Interviewer: What chemical problem does this site pose?

Designer: The target, an ASCH domain-containing protein from Methanomicrobiales, presents an arginine-rich helix beside acidic and hydrophobic patches. A binder has to negotiate all three. The structures and binding effects here are computed, not measured, and may be mistaken.

Interviewer: The target sequence is MVAEKKPVLLFTTYKFRSGTNLSVRRGIRWASRLDTGDTIMVQPREGGEQQKALVTGLKVKRFRDIREQELSVEHDPQCHTWNGLFSTMKKLFDDFDETEIVTMIFFTVEGD

The starting nanobody, numbered sequentially rather than by an antibody scheme, is QVQLQESGGGLVQAGGSLRLSCAASGRTFSIAAMGWFRQAPGKEREFVATVKWRSGNTVYADFVKGRFTLSRDNAKNMVYLQMNSLKPEDTAVYYCGADSLESPGYGEDDYEYWGQGTQVTVSS

Structure prediction before any mutation:
Amino acid sequence: MVAEKKPVLLFTTYKFRSGTNLSVRRGIRWASRLDTGDTIMVQPREGGEQQKALVTGLKVKRFRDIREQELSVEHDPQCHTWNGLFSTMKKLFDDFDETEIVTMIFFTVEGD
Amino acid sequence: QVQLQESGGGLVQAGGSLRLSCAASGRTFSIAAMGWFRQAPGKEREFVATVKWRSGNTVYADFVKGRFTLSRDNAKNMVYLQMNSLKPEDTAVYYCGADSLESPGYGEDDYEYWGQGTQVTVSS
Repeated sequence: MVAEKKPVLLFTTYKFRSGTNLSVRRGIRWASRLDTGDTIMVQPREGGEQQKALVTGLKVKRFRDIREQELSVEHDPQCHTWNGLFSTMKKLFDDFDETEIVTMIFFTVEGD
Repeated sequence: QVQLQESGGGLVQAGGSLRLSCAASGRTFSIAAMGWFRQAPGKEREFVATVKWRSGNTVYADFVKGRFTLSRDNAKNMVYLQMNSLKPEDTAVYYCGADSLESPGYGEDDYEYWGQGTQVTVSS
């Protein structure tokens, strides 16, 4: 029997807030793989040691429907505004569009 | 491999209801989630609702919450989308999609398996 591996979220900016964090991910696939209460791993995108995290919430919506007050817990300070987050997404994905569906993943990093 | 077959589409008046069905066959033991997506002419495919297969938990897009209900029948490998209070803007081809546990866990992409779609037309 092959044990299932914990999901791993990769981060370009590997810094986290104390308490609740938010990461916004393109598409819906993370919402199909995660549930509130799941233990996941977080890791720098270029590699390195993983940390455990607990999923505390999930939301799925169009990017343009994200409210700025929801972004106060975004793990990257540059993404605390709607425009800052959009610019970050465009840097990651040239074809990113504000009408796209995104998954908002709320989590706490273990050991905080 | 997973194969998906939608049914239940059609023409309906605004305010009406439809129930879409999706049957999965093949390697259905590996399904992580199944759900519904839609695509209107000239637009990108958009998420409607999904159910996580093991937990039964559902996620709905904000724009359809309260009007649509997703349910499943694990024994038959079926999901159903009950659509109430339909509006002309719900007109689209509705696709069933499925995600597999055998796919990499790091995807920011769409689901791996798709049905051929069923047309829903809501007239004013």

In the nanobody's CDR2, Val59 rests against target Val60. Is V59I a favourable substitution?

Designer: Yes, it is predicted to be, and this becomes the best design so far. Ile59 touches target Leu58 as well as Val60, so the extra carbon probably fills out a hydrophobic contact.

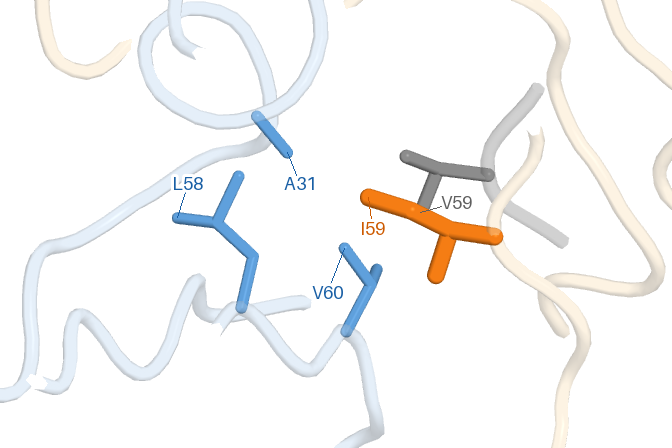
V59I near target Ala31, Leu58 and Val60, with the old side chain gray, the new one orange and the target blue. In every panel, a dashed line is a polar contact in that particular model; the text goes by what most predictions agree on, which may be fewer bonds.

Interviewer: Take I59V with L101I, S103G and D109Y in CDR3. Binder Leu101 and Ser103 graze the target helix, while Asp109 pairs with target Arg29 and makes backbone hydrogen bonds. Does this outperform the best design so far?

Designer: No, it is predicted to do far worse, with no reliable binding pose. Losing both the isoleucine's reach and an acid near arginine may contribute, but the effects are entangled.

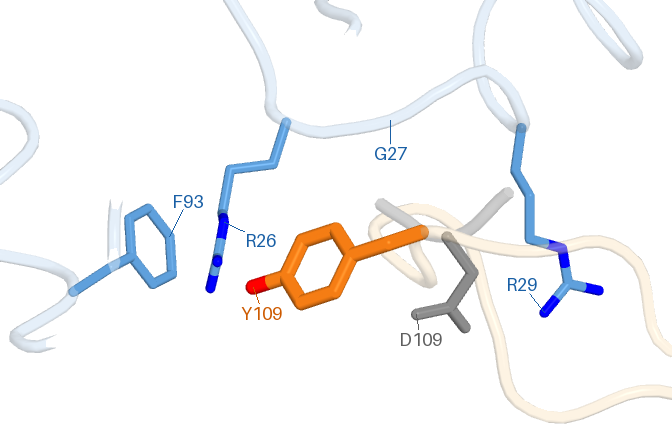
D109Y near target Arg26, Gly27, Arg29 and Phe93.

Interviewer: Consider A32F in CDR1, with N57S, S100A and S103N. Binder Ala32 and Ser103 brush the helix, Asn57 hydrogen-bonds to target Asp35, and Ser100's backbone to target Arg33. Beneficial, detrimental or neutral?

Designer: Detrimental, as modelled. Ser57 keeps its bond, but Phe32 and Asn103 barely reach the target and Ala100 loses steady contact. That loss may matter, though it isn't isolated.

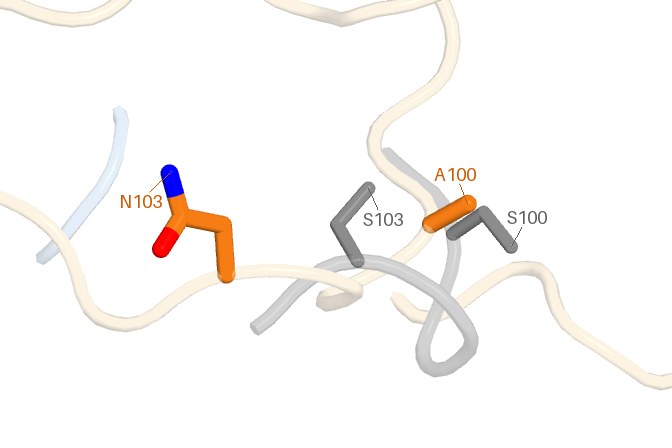
S103N and S100A, with the old binder overlaid on the new pose and no target residue close enough to draw.

Interviewer: Binder Leu101 only grazes target Arg33. What does L101I alone do?

Designer: Predicted binding holds steady, so leucine stays. Isoleucine grazes the same residue, and shape probably matters little in so light a contact.

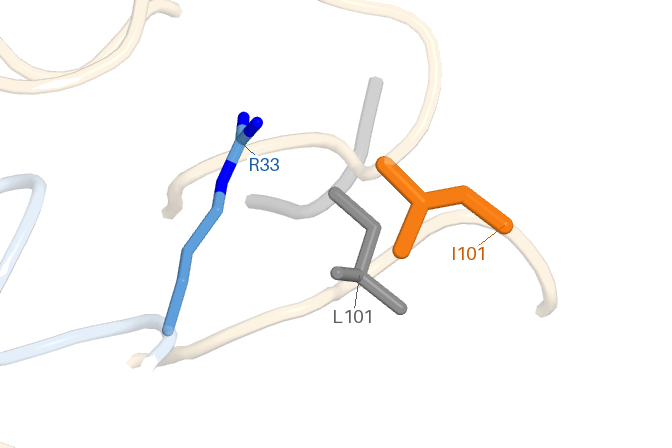
L101I near target Arg33.

Interviewer: Now N57L, D99S, G105Q and Y106L. Binder Asn57 bonds to target Asp35, Asp99 pairs with target Arg29 and Arg33, Gly105's backbone bonds to that Arg33, and Tyr106 lies against target Pro7, Trp30 and Arg33. Is the combination favourable?

Designer: No, it is predicted to be strongly unfavourable, and no convincing pose emerges. A hydrogen-bonding amide, a charge and an aromatic ring vanish together, so blame cannot be assigned.

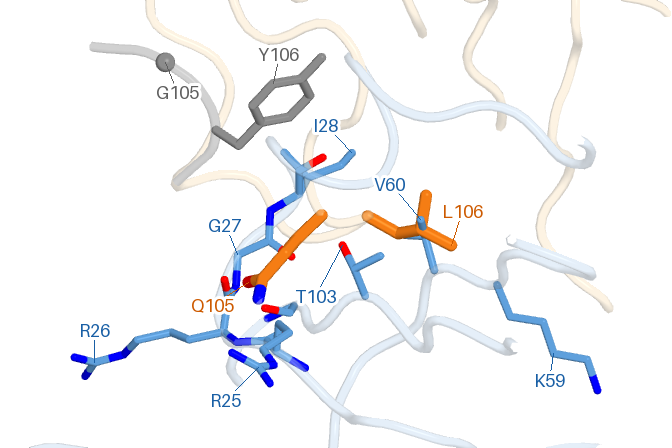
Y106L and G105Q overlaid on the earlier pose, with target residues including Arg26, Ile28 and Val60.

Interviewer: Binder Ile59 covers target Leu58 and Val60. Does I59A outperform the best design so far?

Designer: No, the prediction is far worse, without a dependable pose. Alanine is probably too short to reach that patch, consistent with isoleucine beating valine.

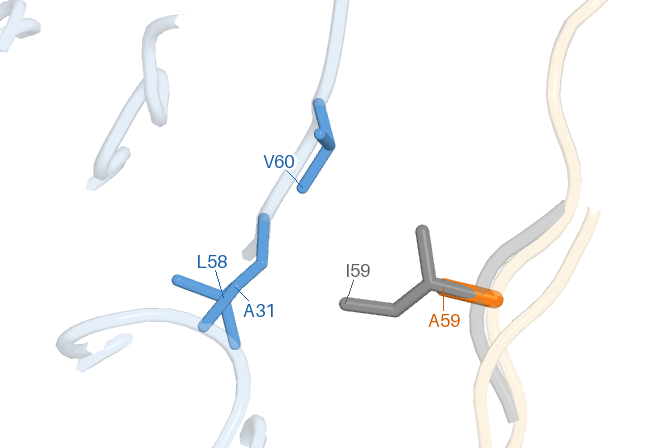
I59A overlaid on the earlier pose, near target Ala31, Leu58 and Val60.

Interviewer: Binder Ser55 hydrogen-bonds to target Asp35, and Asp110 skims target Gly27, Ile28 and Arg29. How would you label S55R with D110Y?

Designer: Detrimental, by prediction. Arg55 pairs with target Asp35 and Asp38, and Tyr110's backbone bonds to target Arg29, but binder Asp109 loses its salt bridge. The new pairs may not repay removing an acid near the basic helix.

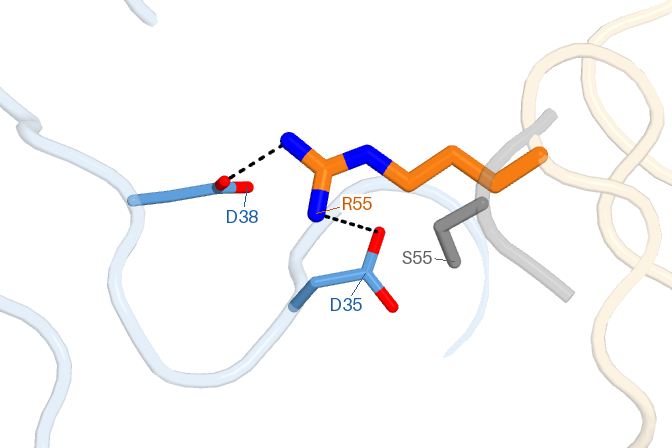
S55R near target Asp35 and Asp38.

Interviewer: Binder Gly107 lightly touches target Arg26, Arg29 and Trp30, while Glu112 pairs with that Arg29. What do G107A and E112P do?

Designer: Nothing notable to computed binding, so neither is kept. Ala107 settles against target Trp30 and Pro112 against target Arg29, perhaps offsetting the salt bridges lost from binder positions 109 and 112.

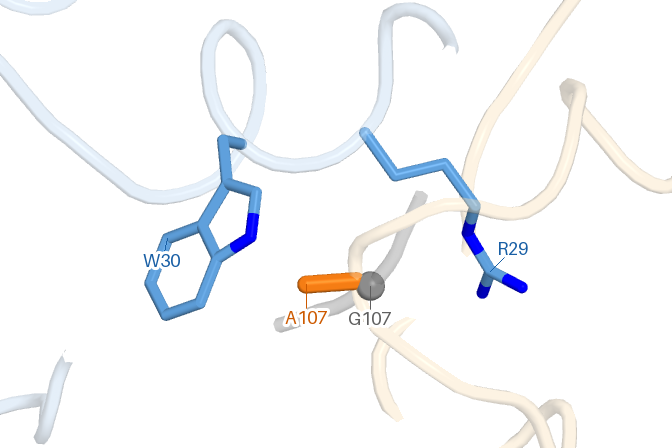
G107A near target Arg29 and Trp30.

Interviewer: Take A32N, W53E, G105S and G107S. Binder Ala32 and Gly107 skim the helix, Trp53 has no stable contact, and Gly105's backbone bonds to target Arg33. Are these favourable?

Designer: Yes, in the prediction, and all four carry forward. Asn32 hydrogen-bonds to the backbone of target Ser32, Glu53 makes no lasting contact, and the serines touch only lightly. The new bond or a stiffer CDR3 might help, but other contacts disappear and no substitution earns individual credit.

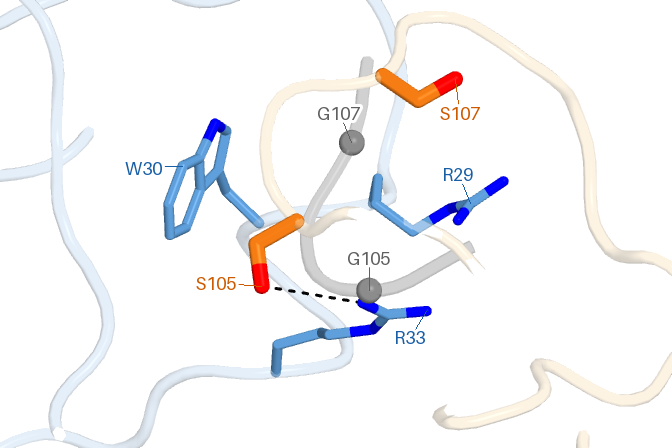
G105S and G107S near target Arg29, Trp30 and Arg33.

Interviewer: Binder Asp99 bridges target Arg29 and Arg33. Is it correct that D99S alone outperforms the best design so far?

Designer: Incorrect; it is predicted to fall far behind, with no credible pose. Serine is shorter and uncharged, suggesting that the carboxylate anchors the nanobody to the helix.

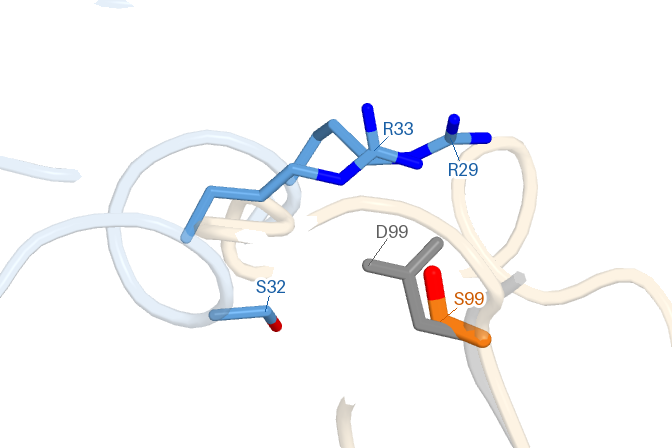
D99S overlaid on the earlier pose, near target Arg29, Ser32 and Arg33.

Interviewer: In CDR3, Glu102 has no steady contact and Ser107 brushes target Arg29. Choose a label for E102K with S107E.

Designer: Beneficial, as computed, making this the best design so far. Lys102 stays out of contact and Glu107 just reaches target Arg45. Binder Glu108 gains a salt bridge to target Arg29, and Leu101 and Tyr106 gain packing, so the benefit may come indirectly from the loop resettling.

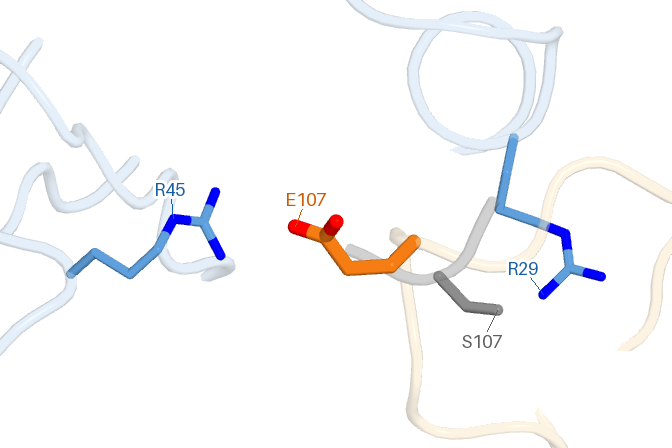
S107E near target Arg29 and Arg45.

Interviewer: Binder Ser105's backbone bonds to target Arg29, and Tyr106 lies against target Pro7, Trp30 and Arg33. What do S105Y and Y106Q do?

Designer: They weaken predicted binding. Tyr105 merely grazes target Leu10 and Trp30, while Gln106 retains only the Trp30 packing. The relocated ring apparently cannot replace the original's broad contact, though either substitution could be responsible.

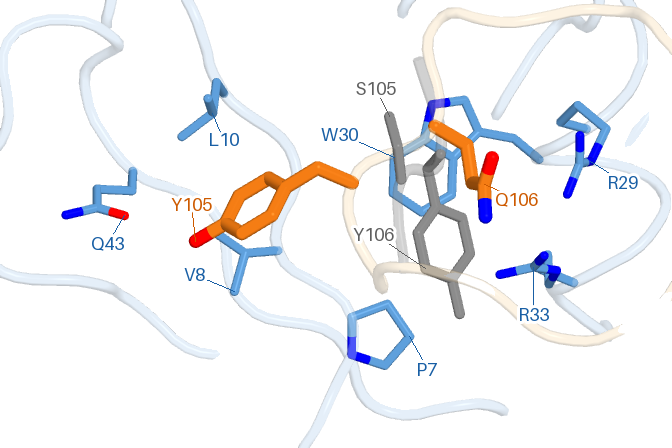
Y106Q and S105Y near target residues including Pro7, Arg29, Trp30 and Arg33.

Interviewer: Consider S55R, D99W, S100D and Y106F. Binder Ser55 bonds to target Asp35, while Asp99, Ser100 and Tyr106 all engage the helix at target Arg33. Is that favourable?

Designer: No, the predicted loss is large and the pose uncertain. Removing Asp99 could suffice, given D99S, and an acid next door evidently brings no rescue in this combination.

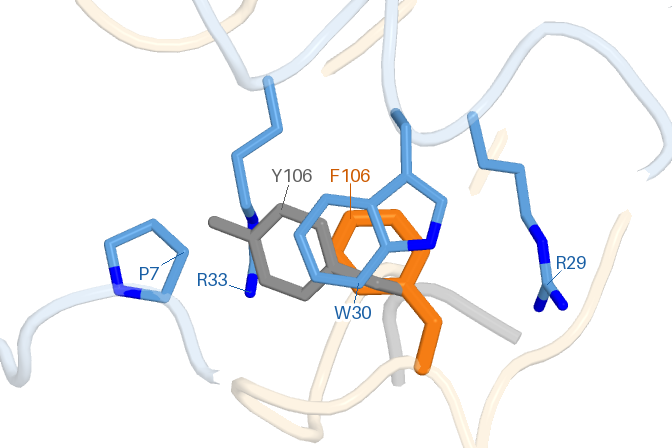
Y106F near target Pro7, Arg29, Trp30 and Arg33.

Interviewer: In CDR2, Arg54 pairs with target Asp35 and Asp38. Does R54S outperform the best design so far?

Designer: No, it is predicted to underperform by a wide margin. Ser54 has no steady contact, and the acidic patch probably misses the positive charge.

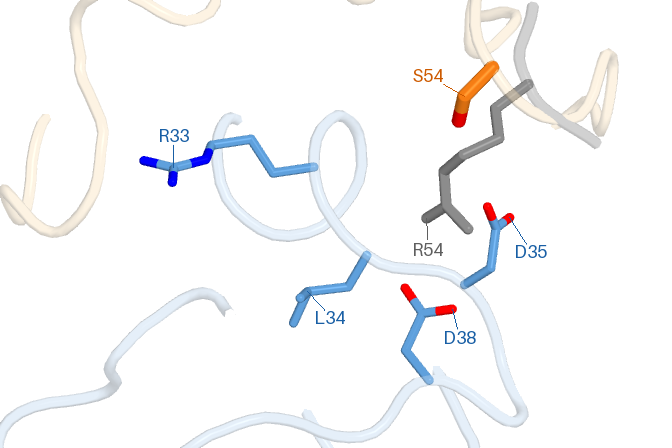
R54S near target Arg33, Leu34, Asp35 and Asp38.

Interviewer: Now K52A, D99E, L101Y and S103G. Binder Lys52 pairs with target Asp35 and bonds to the backbone of target Ala31 and Leu34. Binder Asp99 and Ser103 engage both helix arginines, and Leu101 leans on target Arg33. Which label fits?

Designer: Strongly detrimental, in the prediction, with no trustworthy pose. Losing the lysine's network is a plausible cause, but glutamate's extra length or the other substitutions could also matter.

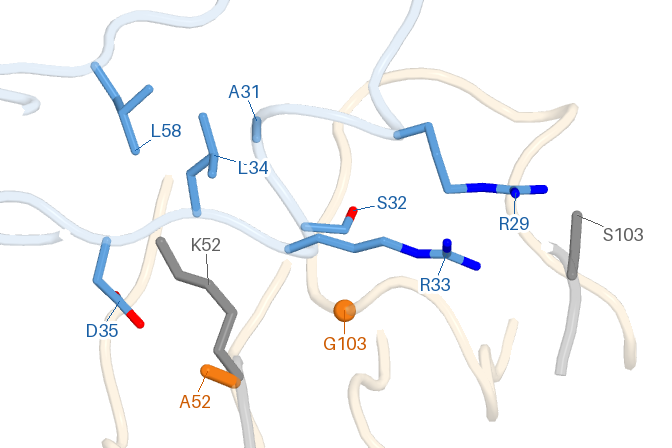
K52A and S103G overlaid on the earlier pose, near target residues including Arg29, Arg33 and Asp35.

Interviewer: Binder Ile59 contacts target Leu58 and Val60, and Glu108 pairs with target Arg29. What do I59L and E108G do?

Designer: They weaken modelled binding. Leu59 keeps only the Leu58 contact, Gly108 cannot form a salt bridge, and binder Glu46 loses its pairing with target Arg62. Altered branching, lost charge or both may explain it.

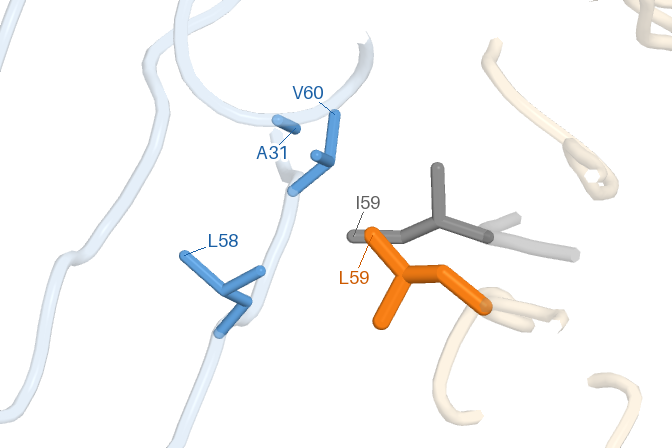
I59L near target Ala31, Leu58 and Val60.

Interviewer: Binder Arg54 pairs with target Asp35 and Asp38. Is R54K favourable?

Designer: It is predicted to be neutral, so arginine stays. Lys54 makes no steady contact either, so contacts don't explain why it fares better than serine. Nearby positive charge may count for more than particular salt bridges.

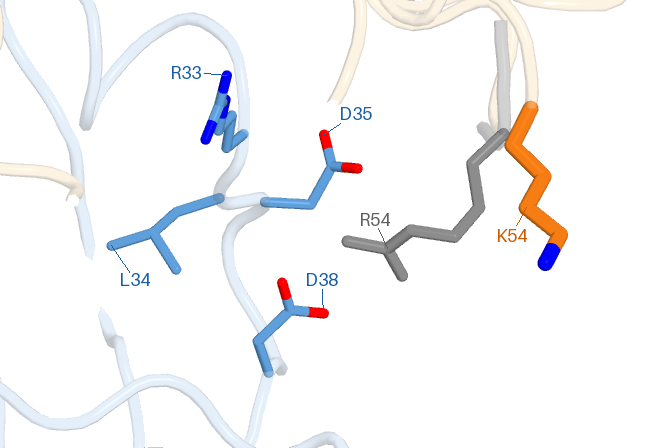
R54K near target Arg33, Leu34, Asp35 and Asp38.

Interviewer: Which design is best overall?

Designer: The one carrying A32N, W53E, V59I, E102K, G105S and G107E relative to the start. It is predicted to bind far better, with moderate confidence in the interface. Its sequence is QVQLQESGGGLVQAGGSLRLSCAASGRTFSINAMGWFRQAPGKEREFVATVKERSGNTIYADFVKGRFTLSRDNAKNMVYLQMNSLKPEDTAVYYCGADSLKSPSYEEDDYEYWGQGTQVTVSS

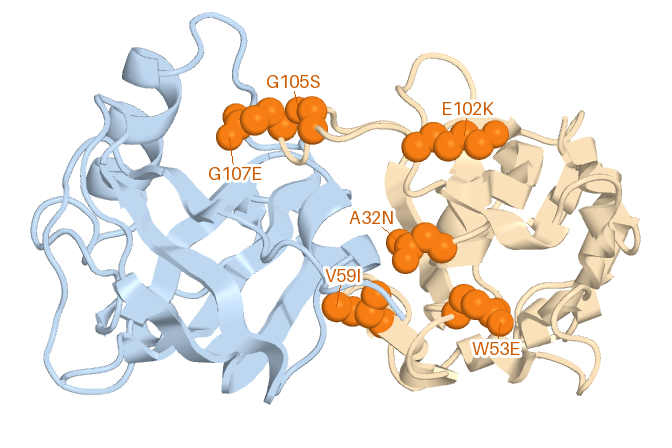
The final complex, with the target pale blue, the binder pale orange and side chains differing from the start as orange spheres.

Interviewer: What does this target want from a binder?

Designer: Most clearly, the predictions favor aspartate at binder position 99 facing target Arg29 and Arg33, isoleucine at 59 against target Leu58 and Val60, and a positive charge at 54 near target Asp35 and Asp38.

Less directly, they support keeping binder Tyr106 against target Trp30, Glu108 by target Arg29, and Lys52, Ser55 and Asn57 around target Asp35. Framework Phe37 and Phe47 cover target Ile28, though neither is varied. Avoid shrinking binder position 59, removing the charge at 54 or 99, or assuming that extra salt bridges guarantee better predicted binding.